# Substitutions in a nanobody against a glycerol dehydratase reactivase subunit

The target is a glycerol dehydratase reactivase beta/small subunit family protein from Oscillospiraceae.

Target sequence: MRPVEQERPTIKVFVASGYGRPATLLMLLHGIEEESIPFQVLEEQKGDAVALAWEASHQSRLEVGLGLDHDKLALHFGKLEADHPLFVISARSPEEQVRAIGANAARLVKKLPFKPLERQEEVNR

Starting nanobody, numbered sequentially: DVQLVESGGGLVQPGGSLRLSCAASGRYGTLPFMGWFRQAPGKAREFVVAINVFGRTHDAVSLEGRFTISRDNAKNTVYLQINSLRPEDTAVYYCASSTDSDSRMLSEPRGYDYWGQGTLVTVSS

Predicted structure:
């Protein structure tokens, strides 16, 4: 009975099952907080970072989702195809990059220029 | 699911102090809000204090700062320090948590997704 319209829409942050880097998650959330957009965190989700970010973007009324797994952090937008996230960085990226991908989720909502991120390229062997 | 378990309740003298604990199940130390409510016999459940994942606190003005919340994200635990206890503080104290960062709902029970079973605090005359 509680209508969704009484709550502010949020960026959704989906965290994979068994995620073991709470300090990294906290730094990402600091990035969102600095840009003043509300967020919701759902932990113990099934999937990798890109799939989680895509699913999160489709559950977000703002169409913005972040996904975190042991290896990667991903930012997705609901209009993009599932395998083409907006940004992906290593879960071991420097704190500044982790904070920046969080800030970029909020900047996507606000239509502001993104902070620069190192792109995660396909692993070349 | 998140499970919350309160402890530390008991019988105390007026003017005394008590520290309550609320442990969250699993690795949910990243919940955006955790808070304390209380319910005296025959009364509605009332907001006491809340803390967000960043350590910012919000308290009920009527409680005059006698209630201090803290959290330990590594242990998935929040604490409620109650000082200068009065007989009117006698109540069941409930821990609650929210997955949403929107602070406009923090003082309302409907703003919280998970609840503990409560711990009784009795202040003798």
């Amino acid at each position: 009975m509680r209508p969704v319209e009484q709550e502010r829409p949020t960026i959704k942050v989906f965290v994979a099952s068994g995620y073991g880097r709470p300090a990294t998650l906290l730094m990402l959330l600091h990035g969102i907080e600095e840009e003043s957009i509300p967020f919701q965190v759902l932990e113990e989700q099934k999937g990798d970072a890109v799939a989680l970010a895509w699913e999160a973007s489709h559950q977000s009324r703002l169409e913005v989702g972040l996904g975190l797994d042991h290896d990667k952090l991903a930012l997705h937008f609901g209009k993009l195809e599932a395998d083409h996230p907006l940004f992906v960085i290593s879960a071991r990226s420097p704190e500044e990059q982790v904070r920046a991908i969080g800030a970029n989720a909020a900047r996507l909502v606000k239509k502001l220029p993104f902070k620069p991120l190192e792109r995660q390229e396909e692993v070349n062997r | 699911d998140v499970q919350l378990v309160e402890s530390g309740g008991g019988l105390v003298q007026p003017g005394g102090s008590l520290r309550l604990s609320c442990a969250a199940s699993g690795r949910y130390g990243t919940l955006p809000f955790m808070g304390w409510f209380r319910q005296a016999p025959g009364k509605a459940r009332e907001f006491v204090v809340a803390i967000n994942v960043f350590g910012r606190t919000h308290d009920a003005v009527s409680l005059e700062g006698r209630f201090t919340i803290s959290r330990d994200n590594a242990k998935n635990t929040v604490y409620l320090q109650i000082n200068s206890l009065r007989p009117e503080d006698t109540a069941v104290y409930y821990c609650a948590s929210s997955t949403d960062s929107d602070s406009r709902m923090l003082s309302e029970p409907r703003g919280y997704d998970y609840w503990g079973q409560g711990t009784l605090v009795t202040v003798s005359s």

Every structure here, and every verdict on whether a change strengthens, weakens or maintains binding, is computed rather than measured.

## R56T/G111D

Q: What happens when the binder's Arg56 in CDR2 becomes threonine and Gly111 in CDR3 becomes aspartate?

A: The predicted loss is large, so the starting design remains the incumbent. Arg56 forms a salt bridge with target Glu33 that threonine cannot reproduce, while Gly111 only grazes target Arg2. The candidate cannot be placed reliably on the target, leaving each substitution's role uncertain.

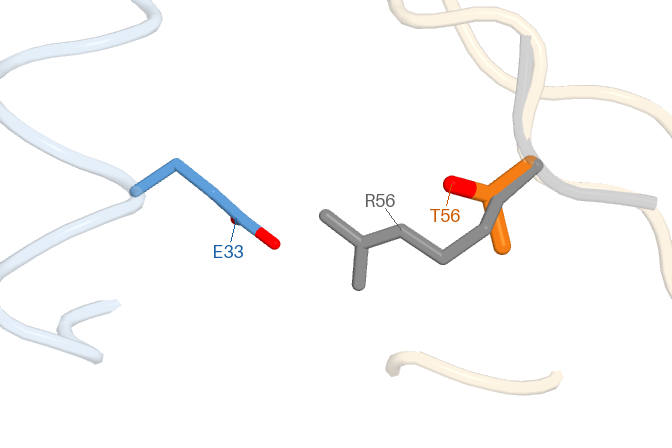
R56T near target Glu33, overlaid on the earlier pose, with the old side chain gray, the new one orange and the target blue. These views use one predicted model apiece and draw its polar contacts as dashes; the text follows the consensus of the predictions, so the two can differ.

## Y28I

Q: How does isoleucine compare with the binder's Tyr28 in CDR1?

A: It is predicted to be beneficial, and this candidate becomes the incumbent. Tyr28 rests against target Glu43, whereas the smaller Ile28 only brushes Val41, Leu42 and Glu43 on that strand. These contacts do not explain the gain.

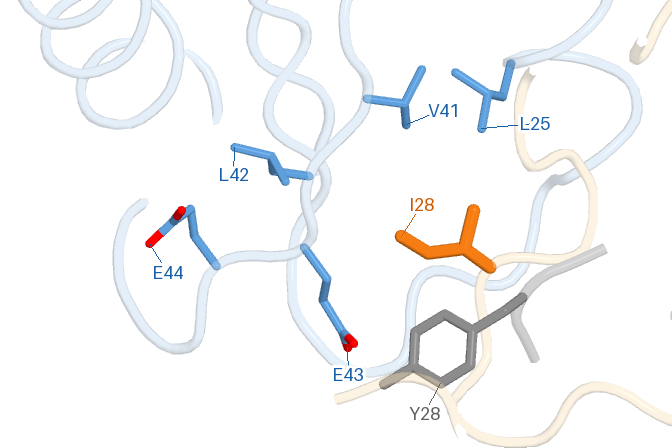
Y28I beside target Leu25, Val41, Leu42 and Glu43.

## I28L/F54L

Q: What if leucine replaces both Ile28 and the binder's CDR2 residue Phe54?

A: The candidate is far less likely to bind, by the model, and is dropped. Ile28 touches the target lightly, but Phe54 nestles among target Leu26, Leu29, His30 and Glu33 on a helix and Phe39 on a strand. Leucine may fill that space less well than a broad ring, though no trustworthy structure emerges and neither substitution is tested alone.

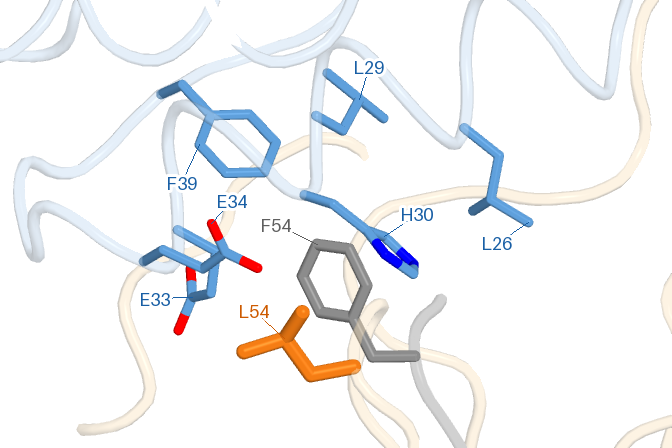
F54L among target Leu26, Leu29, His30, Glu33 and Phe39.

## D102G

Q: What follows from changing the binder's Asp102 in CDR3 to glycine?

A: This is predicted to diminish binding sharply, and the incumbent stays. Asp102 lies against target Arg8, while glycine merely skims target Glu7, Arg8, Pro38 and Phe39. Removing an acidic side chain beside arginine probably costs both contact and charge attraction, and glycine may also loosen the loop.

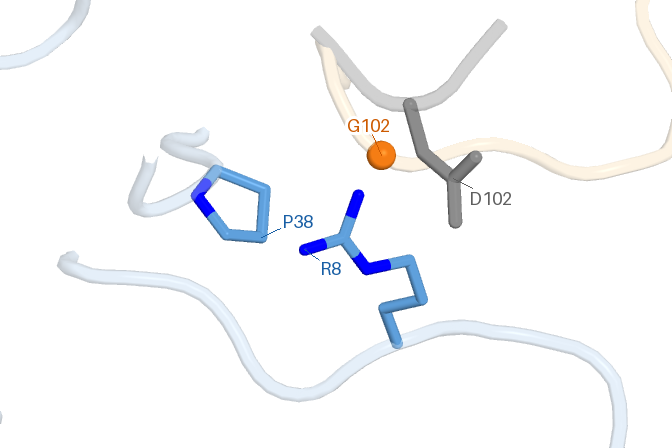
D102G near target Arg8 and Pro38.

## G29L/P32V

Q: How does the binder fare with leucine for Gly29 and valine for Pro32, both in CDR1?

A: The pair brings a predicted gain and is carried forward. Gly29 has no stable contact, but the new leucine meets target Tyr19, Pro22 and Glu43. The backbones of binder Leu29 and Thr30 also gain hydrogen bonds to that glutamate. Val32 touches target Phe39 and Val41, where the incumbent's proline reaches only Phe39. Added hydrophobic contact plausibly helps, though the credit cannot be divided.

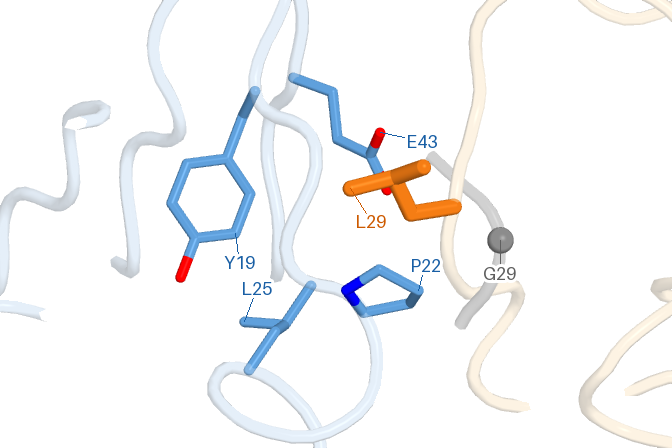
G29L beside target Tyr19, Pro22, Leu25 and Glu43.

## S101D/R110I

Q: In the binder's CDR3, what is the effect of aspartate for Ser101 and isoleucine for Arg110?

A: The combination is predicted to be strongly deleterious and is discarded. Asp101 keeps the packing and backbone pairing with target Phe39 but loses serine's side-chain hydrogen bond to that residue's backbone. Ile110 gives up a hydrogen bond to target Gln6. Binder Leu29 and Thr30 also lose contacts with target Glu43, although Thr30 gains one with Leu42. The missing hydrogen bonds may account for the decline.

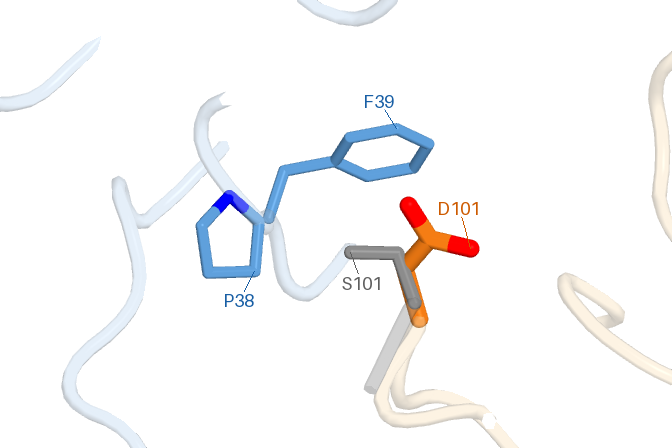
S101D next to target Pro38 and Phe39.

## I28L/D113N

Q: Suppose binder Ile28 becomes leucine and Asp113 in CDR3 becomes asparagine. What results?

A: A predicted loss results, and the incumbent stands. There, Ile28 leans on target Glu43 and Asp113 forms a salt bridge with target Arg2. Neither replacement holds a steady contact, and binder Arg110 loses its bond to target Gln6. Neutralizing the aspartate is a plausible cause, but leucine may contribute.

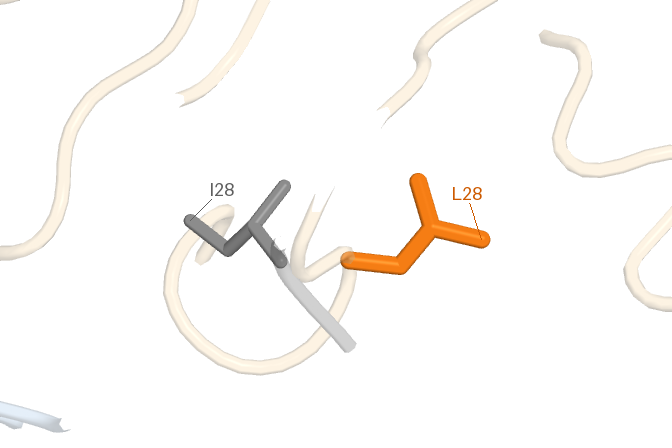
I28L, with the old binder overlaid on the new pose and no target residue near enough to draw.

## L29R/R110F

Q: What comes of arginine at binder position 29 and phenylalanine at 110?

A: By the model, this candidate is less likely to bind, so it is set aside. Arg29 retains contact with target Pro22 but lacks leucine's contacts with Tyr19 and Glu43, suggesting that a charged side chain suits this partly nonpolar patch poorly. Phe110 cannot supply arginine's hydrogen bond to target Gln6, which may also matter.

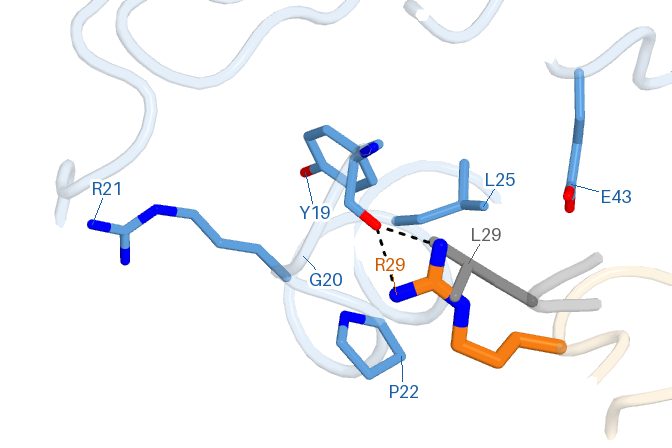
L29R near target Tyr19, Pro22, Leu25 and Glu43.

## F54I/R56N

Q: How does the binder respond to isoleucine for Phe54 and asparagine for Arg56 in CDR2?

A: The pair is predicted to diminish binding and is not kept. Ile54 reaches target His30 and Glu33 but misses Leu26, Leu29 and Phe39, although binder Val53 picks up target Leu29. Arg56 only grazes target Glu33 in this incumbent, and Asn56 has no lasting contact. The lost aromatic packing therefore seems the likelier cause.

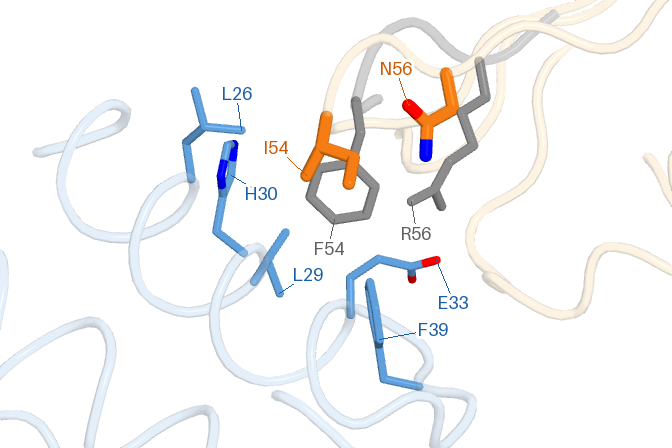
F54I/R56N facing target Leu26, Leu29, His30, Glu33 and Phe39.

## T99V/D102G

Q: What if valine replaces the binder's Thr99 in CDR3, alongside glycine at 102?

A: The predicted loss is large, leaving the incumbent in place. Thr99 hydrogen-bonds to target Gln40 and pairs backbones with target Val41. Valine, similar in shape but without a hydroxyl, keeps neither bond. Gly102 loses aspartate's packing and hydrogen bond with target Arg8. Since D102G alone gives a large predicted loss, valine's own cost is unknown.

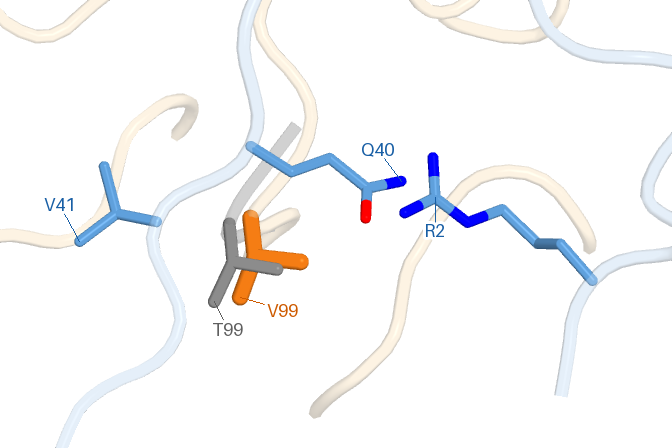
T99V near target Arg2, Gln40 and Val41.

## S101G/D113G

Q: What do glycines in place of binder Ser101 and Asp113 do?

A: Together they are predicted to be highly deleterious and are rejected. They remove the hydroxyl that bonds to the backbone of target Phe39 and the carboxylate that pairs with target Arg2. CDR3 may also become floppier, but there is no dependable model of the new complex to check.

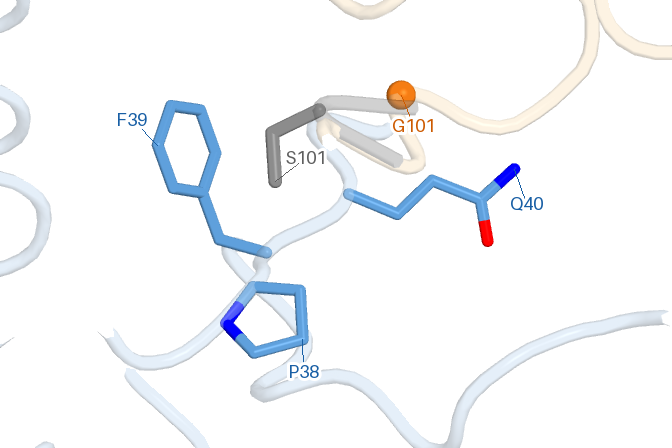
S101G overlaid on the earlier pose, beside target Pro38, Phe39 and Gln40.

## I28R/L29N

Q: How do arginine and asparagine compare with the binder's Ile28 and Leu29?

A: The modelled candidate is less likely to bind, and the incumbent remains. Arg28 makes only faint contact with target Glu43, where isoleucine packs. Asn29 hydrogen-bonds to that glutamate's backbone but lacks leucine's contacts with target Tyr19 and Pro22. As with L29R, a polar residue seems a poor exchange, although neither case isolates position 29.

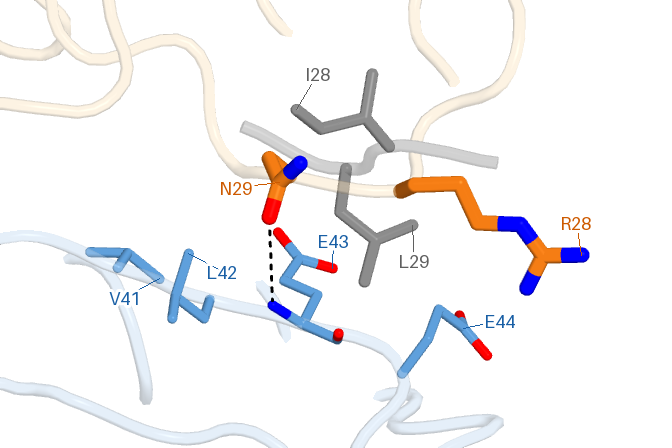
I28R/L29N near target Val41, Leu42, Glu43 and Glu44, with the old binder overlaid on the new pose.

## V32P/G111D

Q: What happens if binder Val32 reverts to proline while Gly111 becomes aspartate?

A: Predicted binding falls steeply, and neither substitution is retained. In the incumbent, Val32 contacts target Phe39 and Val41, and the Gly111 backbone hydrogen-bonds to target Arg2. The candidate's placement is too uncertain to interpret. Earlier incumbents accommodate Pro32, whereas both G111D candidates fare badly, so suspicion falls on the aspartate without proof.

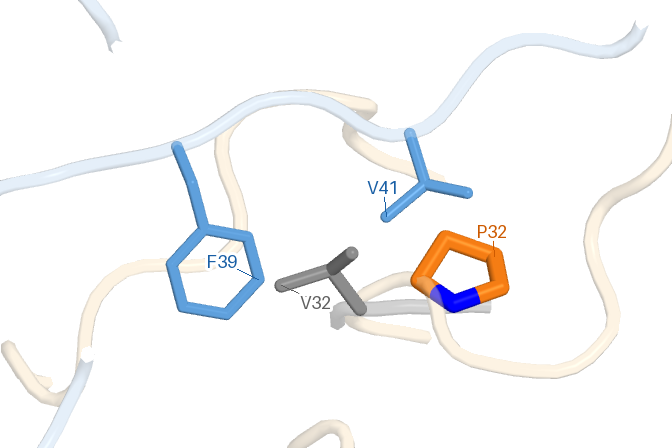
V32P beside target Phe39 and Val41.

## S98R/S101T

Q: In the binder's CDR3, what results from arginine for Ser98 and threonine for Ser101?

A: The pair is predicted to boost binding and gives the new incumbent. Thr101 preserves serine's packing and both hydrogen bonds with target Phe39, and its branching may steady the backbone pairing. Arg98 trades a hydrogen bond to target Arg2 for a potentially repulsive approach. Binder Thr30 and Asp100 gain contacts with target Leu42 and Gln40, respectively, while some contacts with target Glu43 and Gln6 disappear. This mixed picture does not clearly explain the gain.

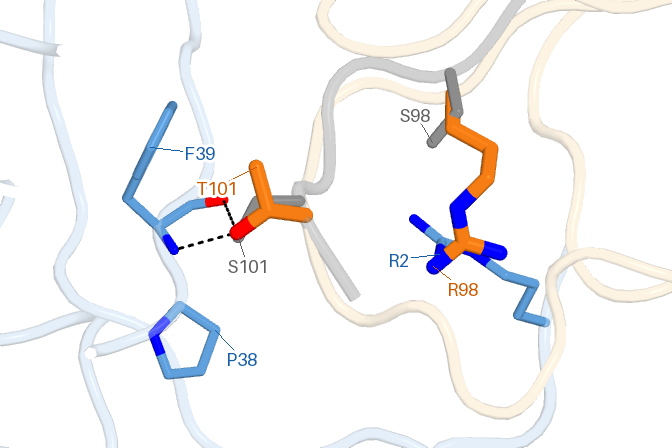
S98R/S101T near target Arg2, Pro38 and Phe39.

## T30I

Q: What is the effect of isoleucine in place of the binder's Thr30 in CDR1?

A: It is predicted to be roughly neutral, and threonine stays. Both side chains lie against target Val41 and Leu42, but only threonine also contacts Glu43. Extra hydrophobic bulk appears to offer no net benefit here.

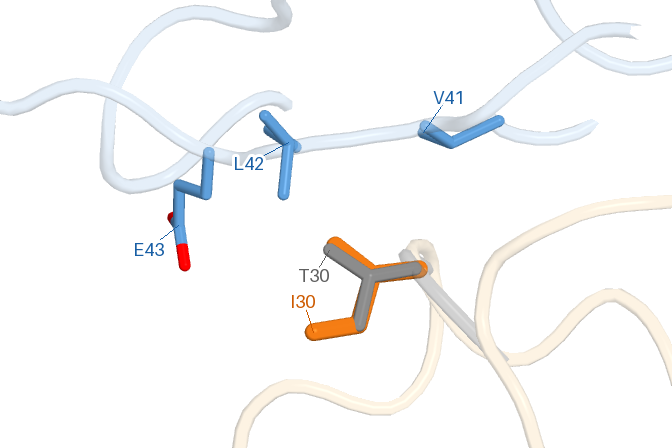
T30I alongside target Val41, Leu42 and Glu43.

## The resulting design

The best design carries Y28I/G29L/P32V/S98R/S101T. By the model, it is far more likely to bind than the starting nanobody, and its interface is predicted with moderate confidence.

Final sequence: DVQLVESGGGLVQPGGSLRLSCAASGRILTLVFMGWFRQAPGKAREFVVAINVFGRTHDAVSLEGRFTISRDNAKNTVYLQINSLRPEDTAVYYCASRTDTDSRMLSEPRGYDYWGQGTLVTVSS

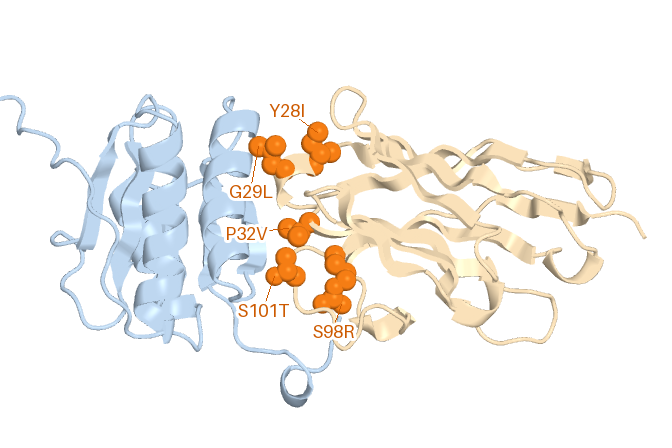
The whole final complex, with the target pale blue, the binder pale orange and side chains that differ from the start as orange spheres.

## What this target wants from a binder

The predictions favor a CDR3 that pairs its backbone with the target strand at Phe39 and Val41. Small hydroxyl-bearing side chains suit binder positions 99 and 101, and aspartates at 102 and 113 complement target Arg8 and Arg2.

They also favor hydrophobic contact around that strand: an aromatic ring at binder position 54 between the target's helix and Phe39, leucine at 29 against target Tyr19 and Pro22, and valine at 32 over target Phe39 and Val41. Binder Arg56 can pair with target Glu33. Isoleucine is preferred to tyrosine at binder position 28 for unclear reasons, and position 30 accepts threonine or isoleucine.

The clearest thing to avoid is glycine at binder position 102. On the weaker evidence of paired substitutions, the predictions also disfavor aliphatic residues at 54, polar residues at 29, loss of the hydroxyl at 101, hydrophobic replacements for Arg110, aspartate at 111 and loss of the charge at 113.